The target is the cell shape determination protein CcmA from the Bacteroidota/Chlorobiota group.

Target sequence: MSIITAGTICEGKLRSPGSIRIEGRIVGEIVAAQTVSIGSSGEVEGNVSAKTVTVGGKVSGGVLAQEKLVFESKAVVRGDVRAAKLVIDEGALFDGKCIMSDSKGMPSQIGSEVKPDLRRPDQK

Starting minibinder sequence: SRHVYLSVEDENGLVAIDFEYPKDASAEEIAKAIVEEIKKRASDFSVEPDGDGLRISPKGKKRLILEFSSKED

The two are predicted to dock like this:
Amino acid sequence: MSIITAGTICEGKLRSPGSIRIEGRIVGEIVAAQTVSIGSSGEVEGNVSAKTVTVGGKVSGGVLAQEKLVFESKAVVRGDVRAAKLVIDEGALFDGKCIMSDSKGMPSQIGSEVKPDLRRPDQK
Amino acid sequence: SRHVYLSVEDENGLVAIDFEYPKDASAEEIAKAIVEEIKKRASDFSVEPDGDGLRISPKGKKRLILEFSSKED
Repeated sequence: MSIITAGTICEGKLRSPGSIRIEGRIVGEIVAAQTVSIGSSGEVEGNVSAKTVTVGGKVSGGVLAQEKLVFESKAVVRGDVRAAKLVIDEGALFDGKCIMSDSKGMPSQIGSEVKPDLRRPDQK
Repeated sequence: SRHVYLSVEDENGLVAIDFEYPKDASAEEIAKAIVEEIKKRASDFSVEPDGDGLRISPKGKKRLILEFSSKED
């Protein structure tokens, strides 16, 4: 598990094969194979991707949670999210678009989802 | 069939509903239907359909749980 402590400011890409806990400020991309947990002191500007994302702080940007996305009571989320399960606790603020997606049909969580083909059978 | 599970907290606790849609229902059709059910049961949420998804605005004073699954029945 990787932990970004309060008062830390990170600009760039964070990638973990496990889980990431964020209590500081991140500008960029966060990718974890398991869980990203954004604490009440955490702030993220950019994109977050994991199987489970729990937001207790502020996120501005896109969130892809393959299995579950939880907005805790003090969460403030602005932007578009995609998840198989979305939980918005009492008090949470969400202003954005939620795209319906199940975990069985969800695109690769680590790679880009844009139109680029992963495979072109007749090309290769 | 597609299943959408909606749970909304009302004055007496969580109320859970399982919606089943035909497998060939479009994401847009399902999104519109989910919005209508949320409006019926969670008047504190401001929701609208937005293409294949839901637009949710900052008015949520109650817990909302949406779970989307695609299952063969």

All structures and binding outcomes described here are computed predictions, not measurements.

The substitution Gly60→Ala is predicted to improve binding over the starting design. Gly60, in the binder's fourth strand, only grazes the target's Gly91, whereas alanine forms backbone hydrogen bonds with the target's Gly91 and Ala92. Along the same binder strand, Pro58 gains a backbone bond to the target's Phe94, and Arg55 a salt bridge to its Asp95. Alanine is less flexible than glycine and may hold this stretch in a shape suited to strand pairing. The variant becomes the template, the design on which further substitutions are made.

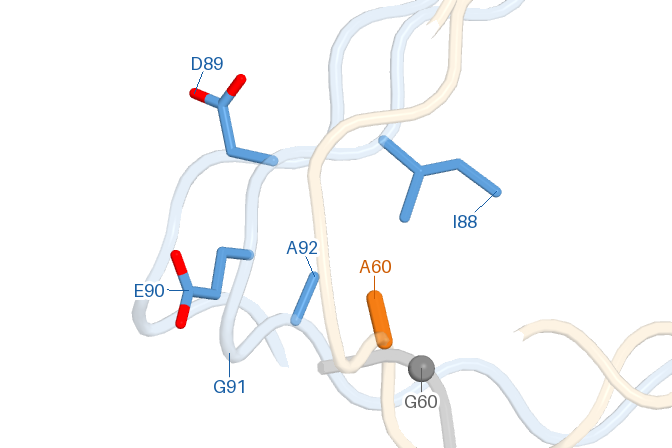
Gly60→Ala beside target residues Ile88 to Ala92, with the old side chain in gray, the new one in orange and the target's residues in blue. Here and below, any dashes link polar atoms that lie close in one sampled model; the text follows the consensus of the predictions, so the two can differ.

Once Arg55→Tyr is made, the binder is expected to grip far more loosely than the template. Tyrosine still lies against the target's Gly96, but offers Asp95 a neutral hydrogen bond in place of a salt bridge. The binder also loses its bonds from Pro58 to the target's Phe94 and from Ser70 to its Asp102, while the binder's Glu9 comes near the like-charged target Glu90. Despite some new contacts, the charge pair seems hard to spare in this setting, and the template stays.

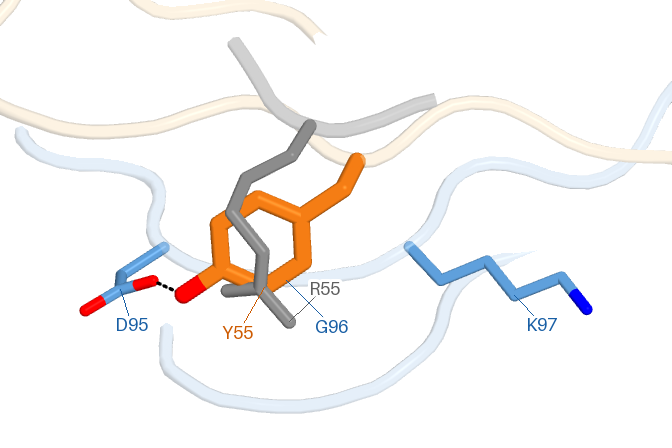
Arg55→Tyr with the target's Asp95, Gly96 and Lys97.

Upon Leu54→Phe + Leu64→Tyr + Ser69→Asp, the complex is predicted to form much less readily. In the template, Leu54 and Leu64 pair through their backbones with the target's Cys98 and Ile88, and Ser69 brushes its Asp102. The variant has no reliable bound arrangement and is dropped. Aromatic bulk might disturb the paired strands, or the new aspartate might repel Asp102, but the effects cannot be separated.

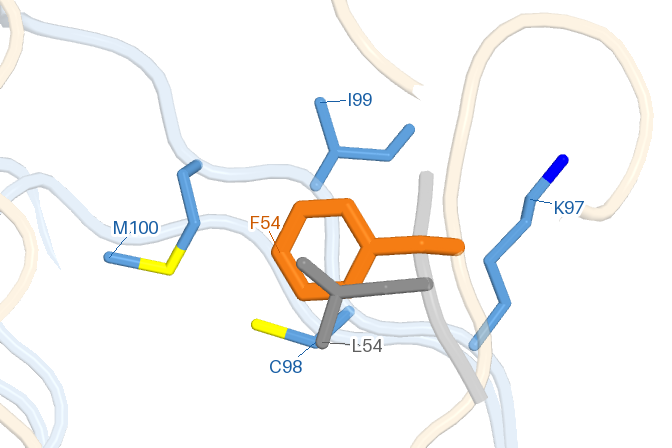
Leu54→Phe, laid onto the template's pose, with target residues Lys97 to Met100.

The modelled interaction of the Asp52→Trp variant loses much of the template's strength. Asp52 sits in a binder loop, forming a salt bridge with the target's Lys97 and resting against Ile99. Tryptophan removes that charge and adds a large ring, either of which could explain why no convincing complex emerges. Aspartate is retained.

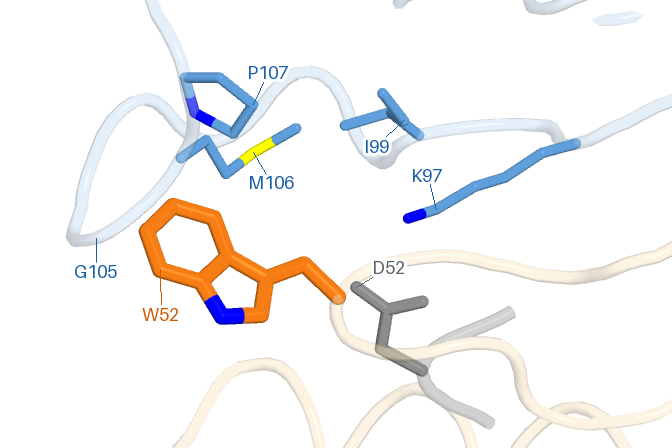
Asp52→Trp with the target's Lys97, Ile99, Gly105, Met106 and Pro107.

Against the template, Arg55→Tyr + Arg63→Ile is predicted to give a far poorer binder. The two arginines, on the binder's fourth and fifth strands, form salt bridges with the target's Asp95 and Asp89. With both gone, the binder cannot be placed with confidence, and the variant is set aside. Tyr55 alone is already costly here, so the result says little about Ile63.

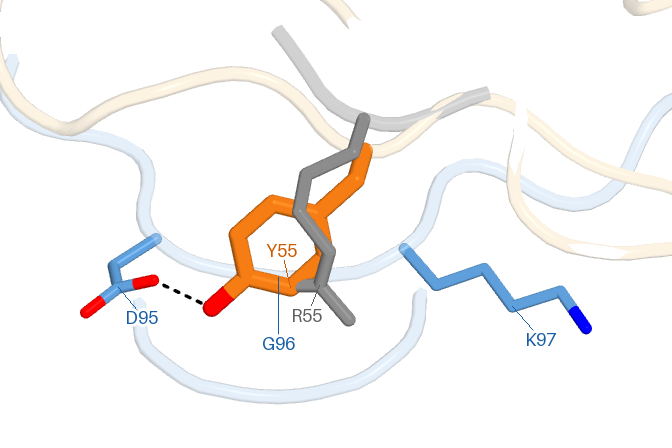
Arg55→Tyr in the doubly substituted variant, with the target's Asp95, Gly96 and Lys97.

After Ser57→Lys, the binder is expected to hold on much more loosely than the template. Ser57, in the fourth strand, makes only glancing contact with the target's Phe94, and the lysine variant finds no dependable binding position. So marginal a contact does not explain so large a loss. The template is unchanged.

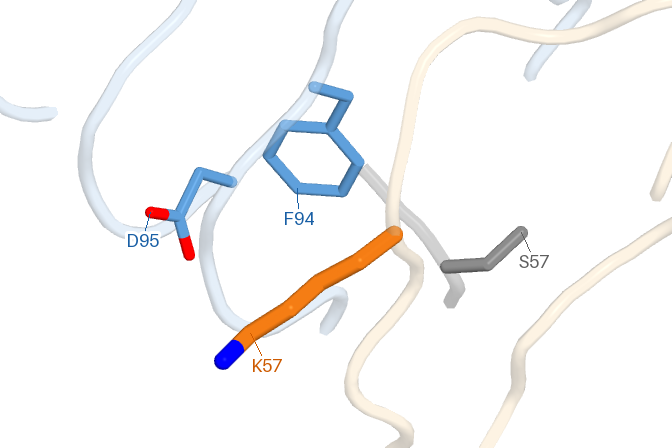
Ser57→Lys with the target's Phe94 and Asp95.

For Asp52→Ala + Glu67→Gln, the prediction is greatly weakened binding. Both substitutions remove a negative charge beside a target lysine: Asp52 pairs with Lys97, and Glu67, in the fifth strand, lies against Lys85. No trustworthy complex results, and neither is kept. Small and large neutral replacements of Asp52 have now both accompanied a loss, which suggests that its charge matters, although Gln67 may share the blame.

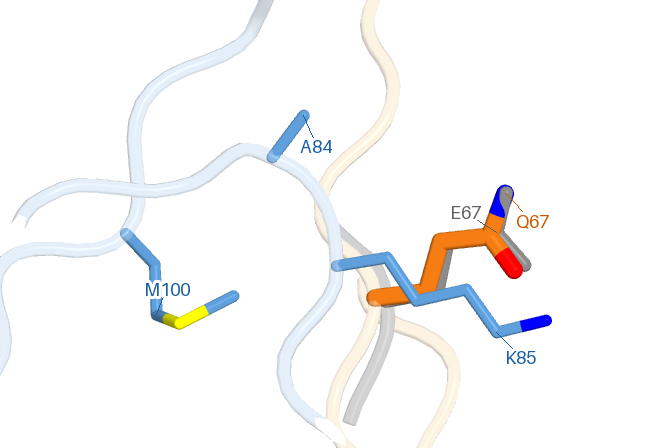
Glu67→Gln with the target's Ala84, Lys85 and Met100.

Once Leu54→Ile + Phe68→Tyr is made, the predicted grip is far looser than the template's. Leu54 both pairs with and presses against the target's Cys98, while Phe68 bonds to the backbone of its Ala84 and covers Met100 and Ser101. Although both changes are conservative, the variant's placement is uncertain, leaving no new contacts to interpret. It is not carried forward.

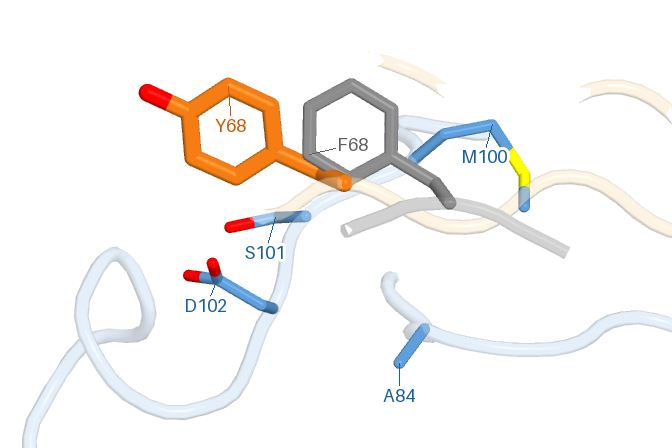
Phe68→Tyr, laid onto the template's pose, with the target's Ala84, Met100, Ser101 and Asp102.

Upon Arg55→Gly + Pro58→Ile + Ala60→Asn, the modelled complex forms far less readily. All three positions help fasten the binder's fourth strand, through the salt bridge to the target's Asp95 and backbone bonds to its Phe94, Gly91 and Ala92. Glycine removes the charge and may loosen the strand, but with no credible bound structure, no single cause can be assigned. The template stands.

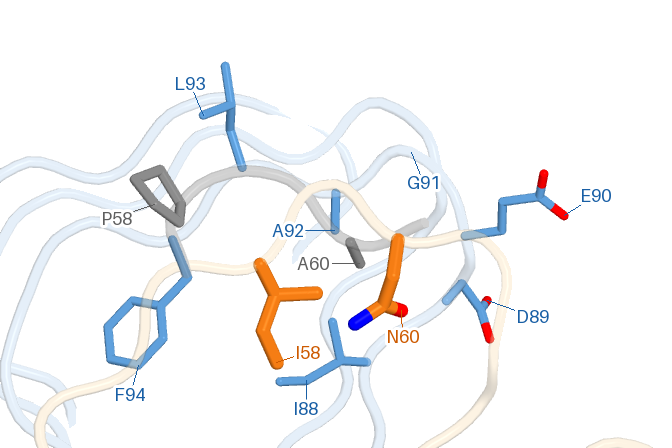
Pro58→Ile and Ala60→Asn, laid onto the template's pose, with target residues Ile88 to Phe94.

The interaction made by the Leu54→Ile variant is predicted to be much weaker than the template's. Isoleucine keeps the backbone bond to the target's Cys98 but loses leucine's packing against it, perhaps because it branches closer to the backbone and fills space differently. New contacts from the binder's Asp50 to the target's Lys97 and from Ile56 to its Phe94 do not compensate, so the variant is dropped. This substitution could by itself account for the earlier loss alongside Tyr68.

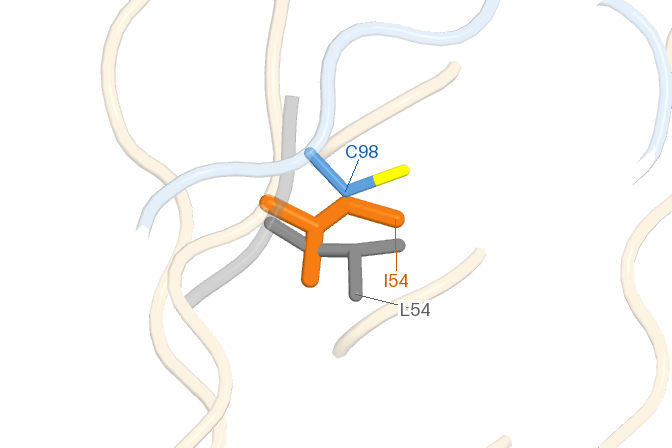
Leu54→Ile with the target's Cys98, the old binder laid onto the new pose.

Against the template, Leu54→Ile + Ile56→Phe + Pro58→Met is predicted to give a better binder. Ile56 only skims the target's Leu86, Ile88 and Phe94, but phenylalanine settles against Ile88, Phe94 and Cys98 and adds a backbone bond to Gly96. Its ring plausibly fills this hydrophobic patch and supplies the Cys98 packing that Ile54 lacks. Met58 preserves the backbone bond to the target's Phe94, and the binder's Lys59 now meets Gly91, although Arg55 loses its salt bridge to the target's Asp95. The gain belongs to the combination, and all three substitutions enter the template.

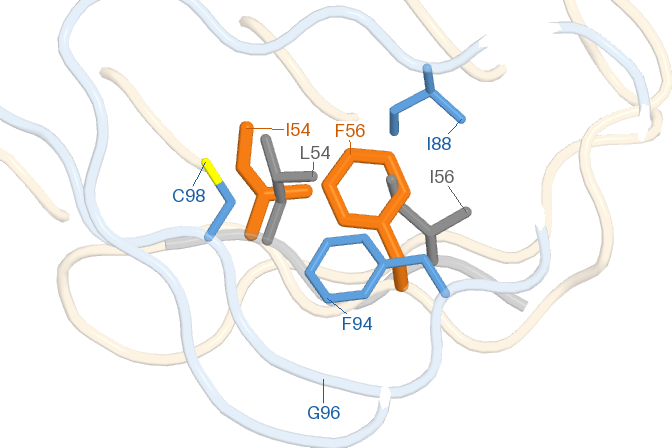
Ile56→Phe and Leu54→Ile with the target's Ile88, Phe94, Gly96 and Cys98, the old binder laid onto the new pose.

After Phe19→Tyr + Phe56→Ile + Glu67→Ile, the binder is expected to hold on more loosely than the template. Position 19, in the second strand, has no lasting target contact with either residue. Ile56 retains the target's Phe94 and Gly96 but gives up packing on Ile88 and Cys98, and Ile67 lies against its Lys85 without a complementary charge. Either change could outweigh the new contacts from the binder's Ser57 to the target's Asp95 and from Leu64 to its Ile88. The template is retained.

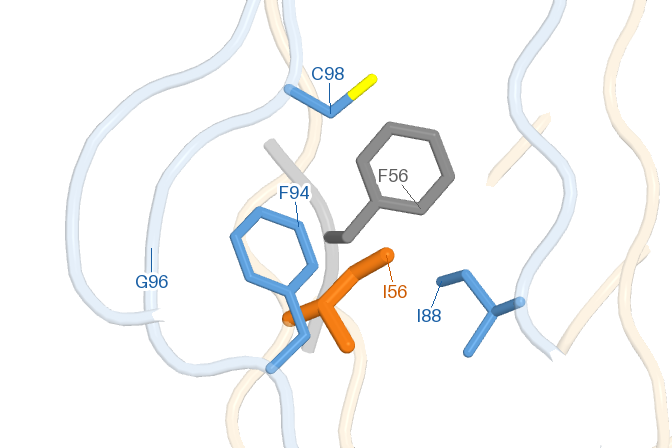
Phe56→Ile with the target's Ile88, Phe94, Gly96 and Cys98.

With Lys59→Arg + Phe68→Tyr, predicted binding is essentially unchanged. Arginine rests on the target's Gly91 as lysine does. Tyrosine keeps the backbone bond to the target's Ala84 and extends the ring's contact from Met100 to Ser101 and Asp102. Each preserves the character of the residue it replaces, which may be why little changes, and neither is adopted.

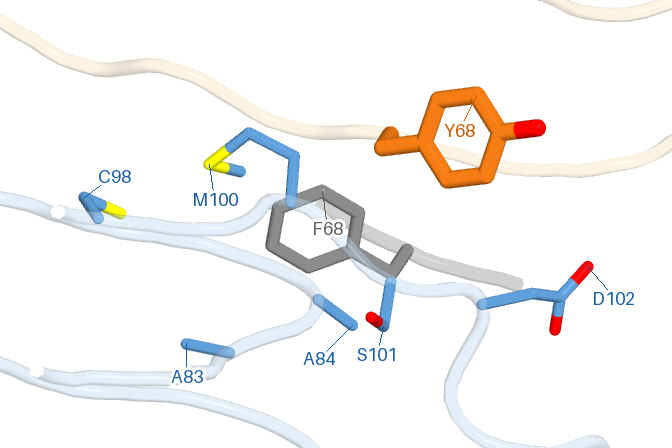
Phe68→Tyr with the target's Ala83, Ala84, Cys98, Met100, Ser101 and Asp102.

Once Arg55→Tyr + Ile65→Thr is made, the binder is predicted to grip more tightly than the template. Tyr55 adds a hydrogen bond to the target's Asp95 and lies across Lys97 as well as Gly96. Thr65 largely withdraws from the target's Lys85 and Val87, while the binder's Arg63 gains contact with Val87. Tyrosine was costly when it displaced a salt bridge, but Arg55 no longer makes one in this template, so there may be less to lose. Thr65 could also contribute, and both are carried forward.

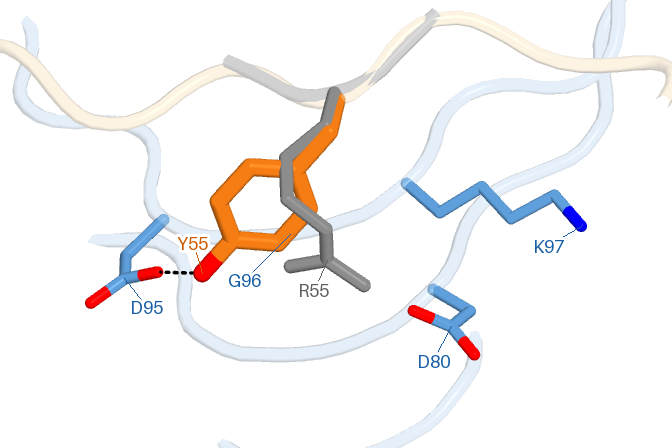
Arg55→Tyr with the target's Asp80, Asp95, Gly96 and Lys97.

Upon Met58→Pro, the complex is predicted to form far less readily. Met58 pairs with the backbone of the target's Phe94, and the proline variant has no well-defined docking position. Proline is rigid and lacks an amide hydrogen, so it often disturbs strands. Yet it bonded to Phe94 in an earlier template, which suggests that the difficulty depends on its altered neighbors. Methionine stays.

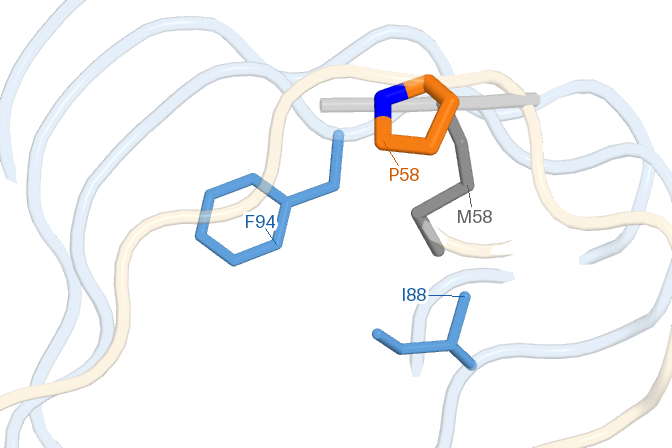
Met58→Pro with the target's Ile88 and Phe94.

The modelled interaction of the Glu48→Arg + Lys62→Arg variant gains strength over the template. Position 48, in the third strand, makes no persistent target contact before or after. In the loop at position 62, arginine, like lysine, only brushes the target's Ile88, Asp89 and Glu90. The contacts do not explain the gain, though a more positive binder might suit the target's nearby acidic residues. Both substitutions join the template.

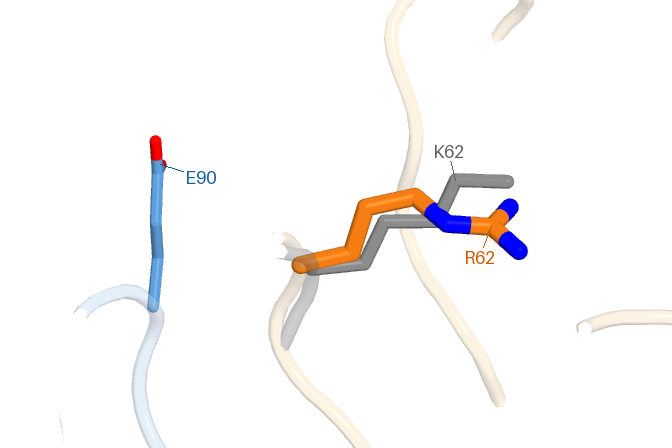
Lys62→Arg with the target's Glu90.

Against the template, Phe68→Tyr is predicted to leave binding about the same. Either residue bonds to the backbone of the target's Ala84 and covers Met100, Ser101 and Asp102. The binder's Ser70 gains packing on Asp102, while its Glu67 loses a salt bridge to the target's Lys85. The added hydroxyl appears to offer no net benefit, so phenylalanine remains.

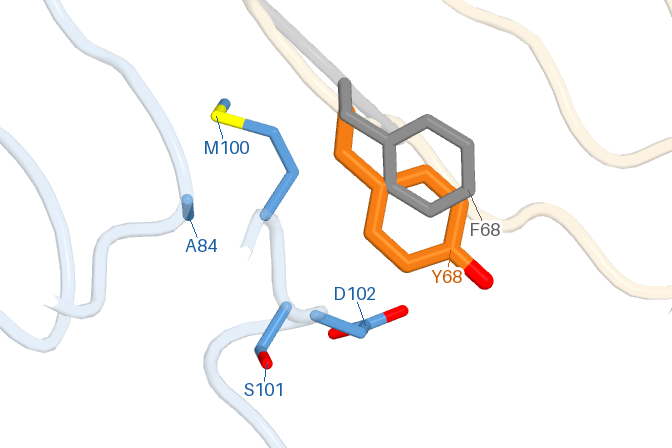
Phe68→Tyr with the target's Ala84, Met100, Ser101 and Asp102.

After Leu14→Glu, the binder is expected to hold on about as tightly as the template. Neither side chain at this second-strand position engages the target in any sustained way, which probably explains why a new charge matters so little. The substitution is not kept.

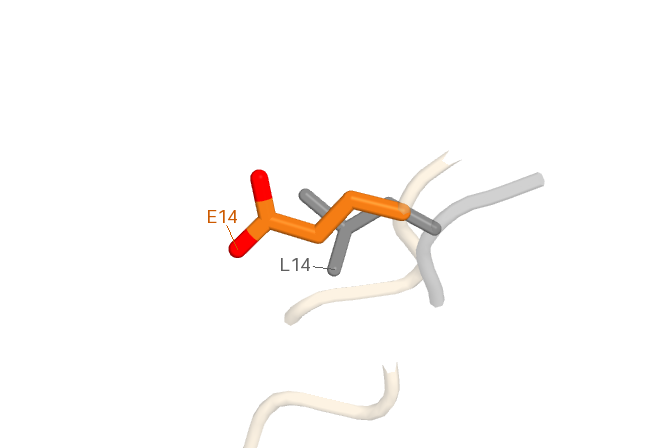
Leu14→Glu, with no target residue close enough to be drawn.

For Ser57→Lys + Lys59→Arg, the prediction is binding on a par with the template. Lys57 lies against the target's Asp95, which serine only grazes, and Arg59 adds a hydrogen bond to the backbone of its Gly91 and contact with Leu93. These gains may be offset elsewhere, as the binder's Tyr55 leaves the target's Lys97 and Glu67 loses its salt bridge to Lys85. Lys57, so damaging earlier, is tolerated in this setting, but the template stays as it is.

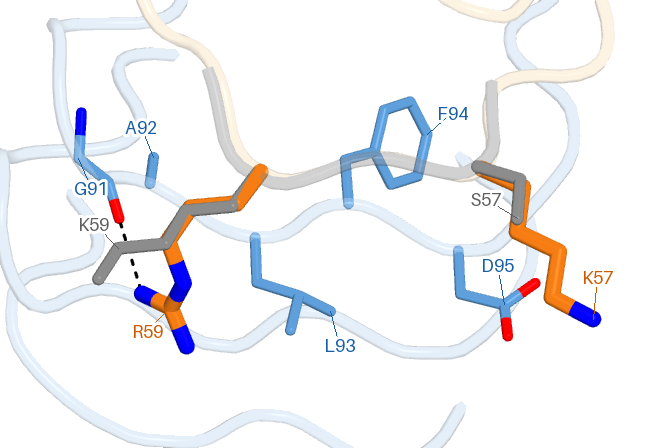
Lys59→Arg and Ser57→Lys with target residues Gly91 to Asp95.

The best design overall carries Glu48→Arg + Leu54→Ile + Arg55→Tyr + Ile56→Phe + Pro58→Met + Gly60→Ala + Lys62→Arg + Ile65→Thr. It is predicted to bind far better than the starting design, through a confidently modelled interface.

Final sequence: SRHVYLSVEDENGLVAIDFEYPKDASAEEIAKAIVEEIKKRASDFSVRPDGDGIYFSMKAKRRLTLEFSSKED

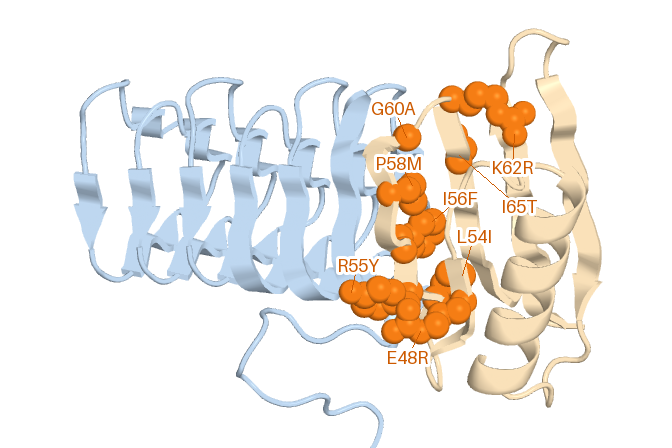
The whole final complex, with the target in pale blue, the binder in pale orange and the side chains that differ from the start as orange spheres.

The predictions favor a binder that pairs backbone to backbone with two target strands. Binder positions 54, 56, 58 and 60 follow the target from Cys98 back to Gly91, while 64, 66 and 68 pair with its Ile88, Leu86 and Ala84. Alanine is preferred to glycine at 60, and methionine to proline at 58 in the remodelled strand. The favored combination places an aromatic ring at 56, against the target's Leu86, Ile88, Phe94 and Cys98, while either phenylalanine or tyrosine serves at 68, over its Met100.

Around this core, the predictions favor complementary charges: the binder's Asp52 and Glu67 opposite the target's Lys97 and Lys85, and Arg63 opposite its Asp89. Position 55 suits a side chain that can bond to the target's Asp95, with tyrosine favored only in the later setting and together with Thr65. The changes to avoid are neutralizing Asp52, stripping away salt bridges without replacement, restoring proline at 58, and introducing Ile54 without its accompanying Phe56 and Met58. Because the same substitution can fare very differently in different templates, each preference is best read together with its neighbors.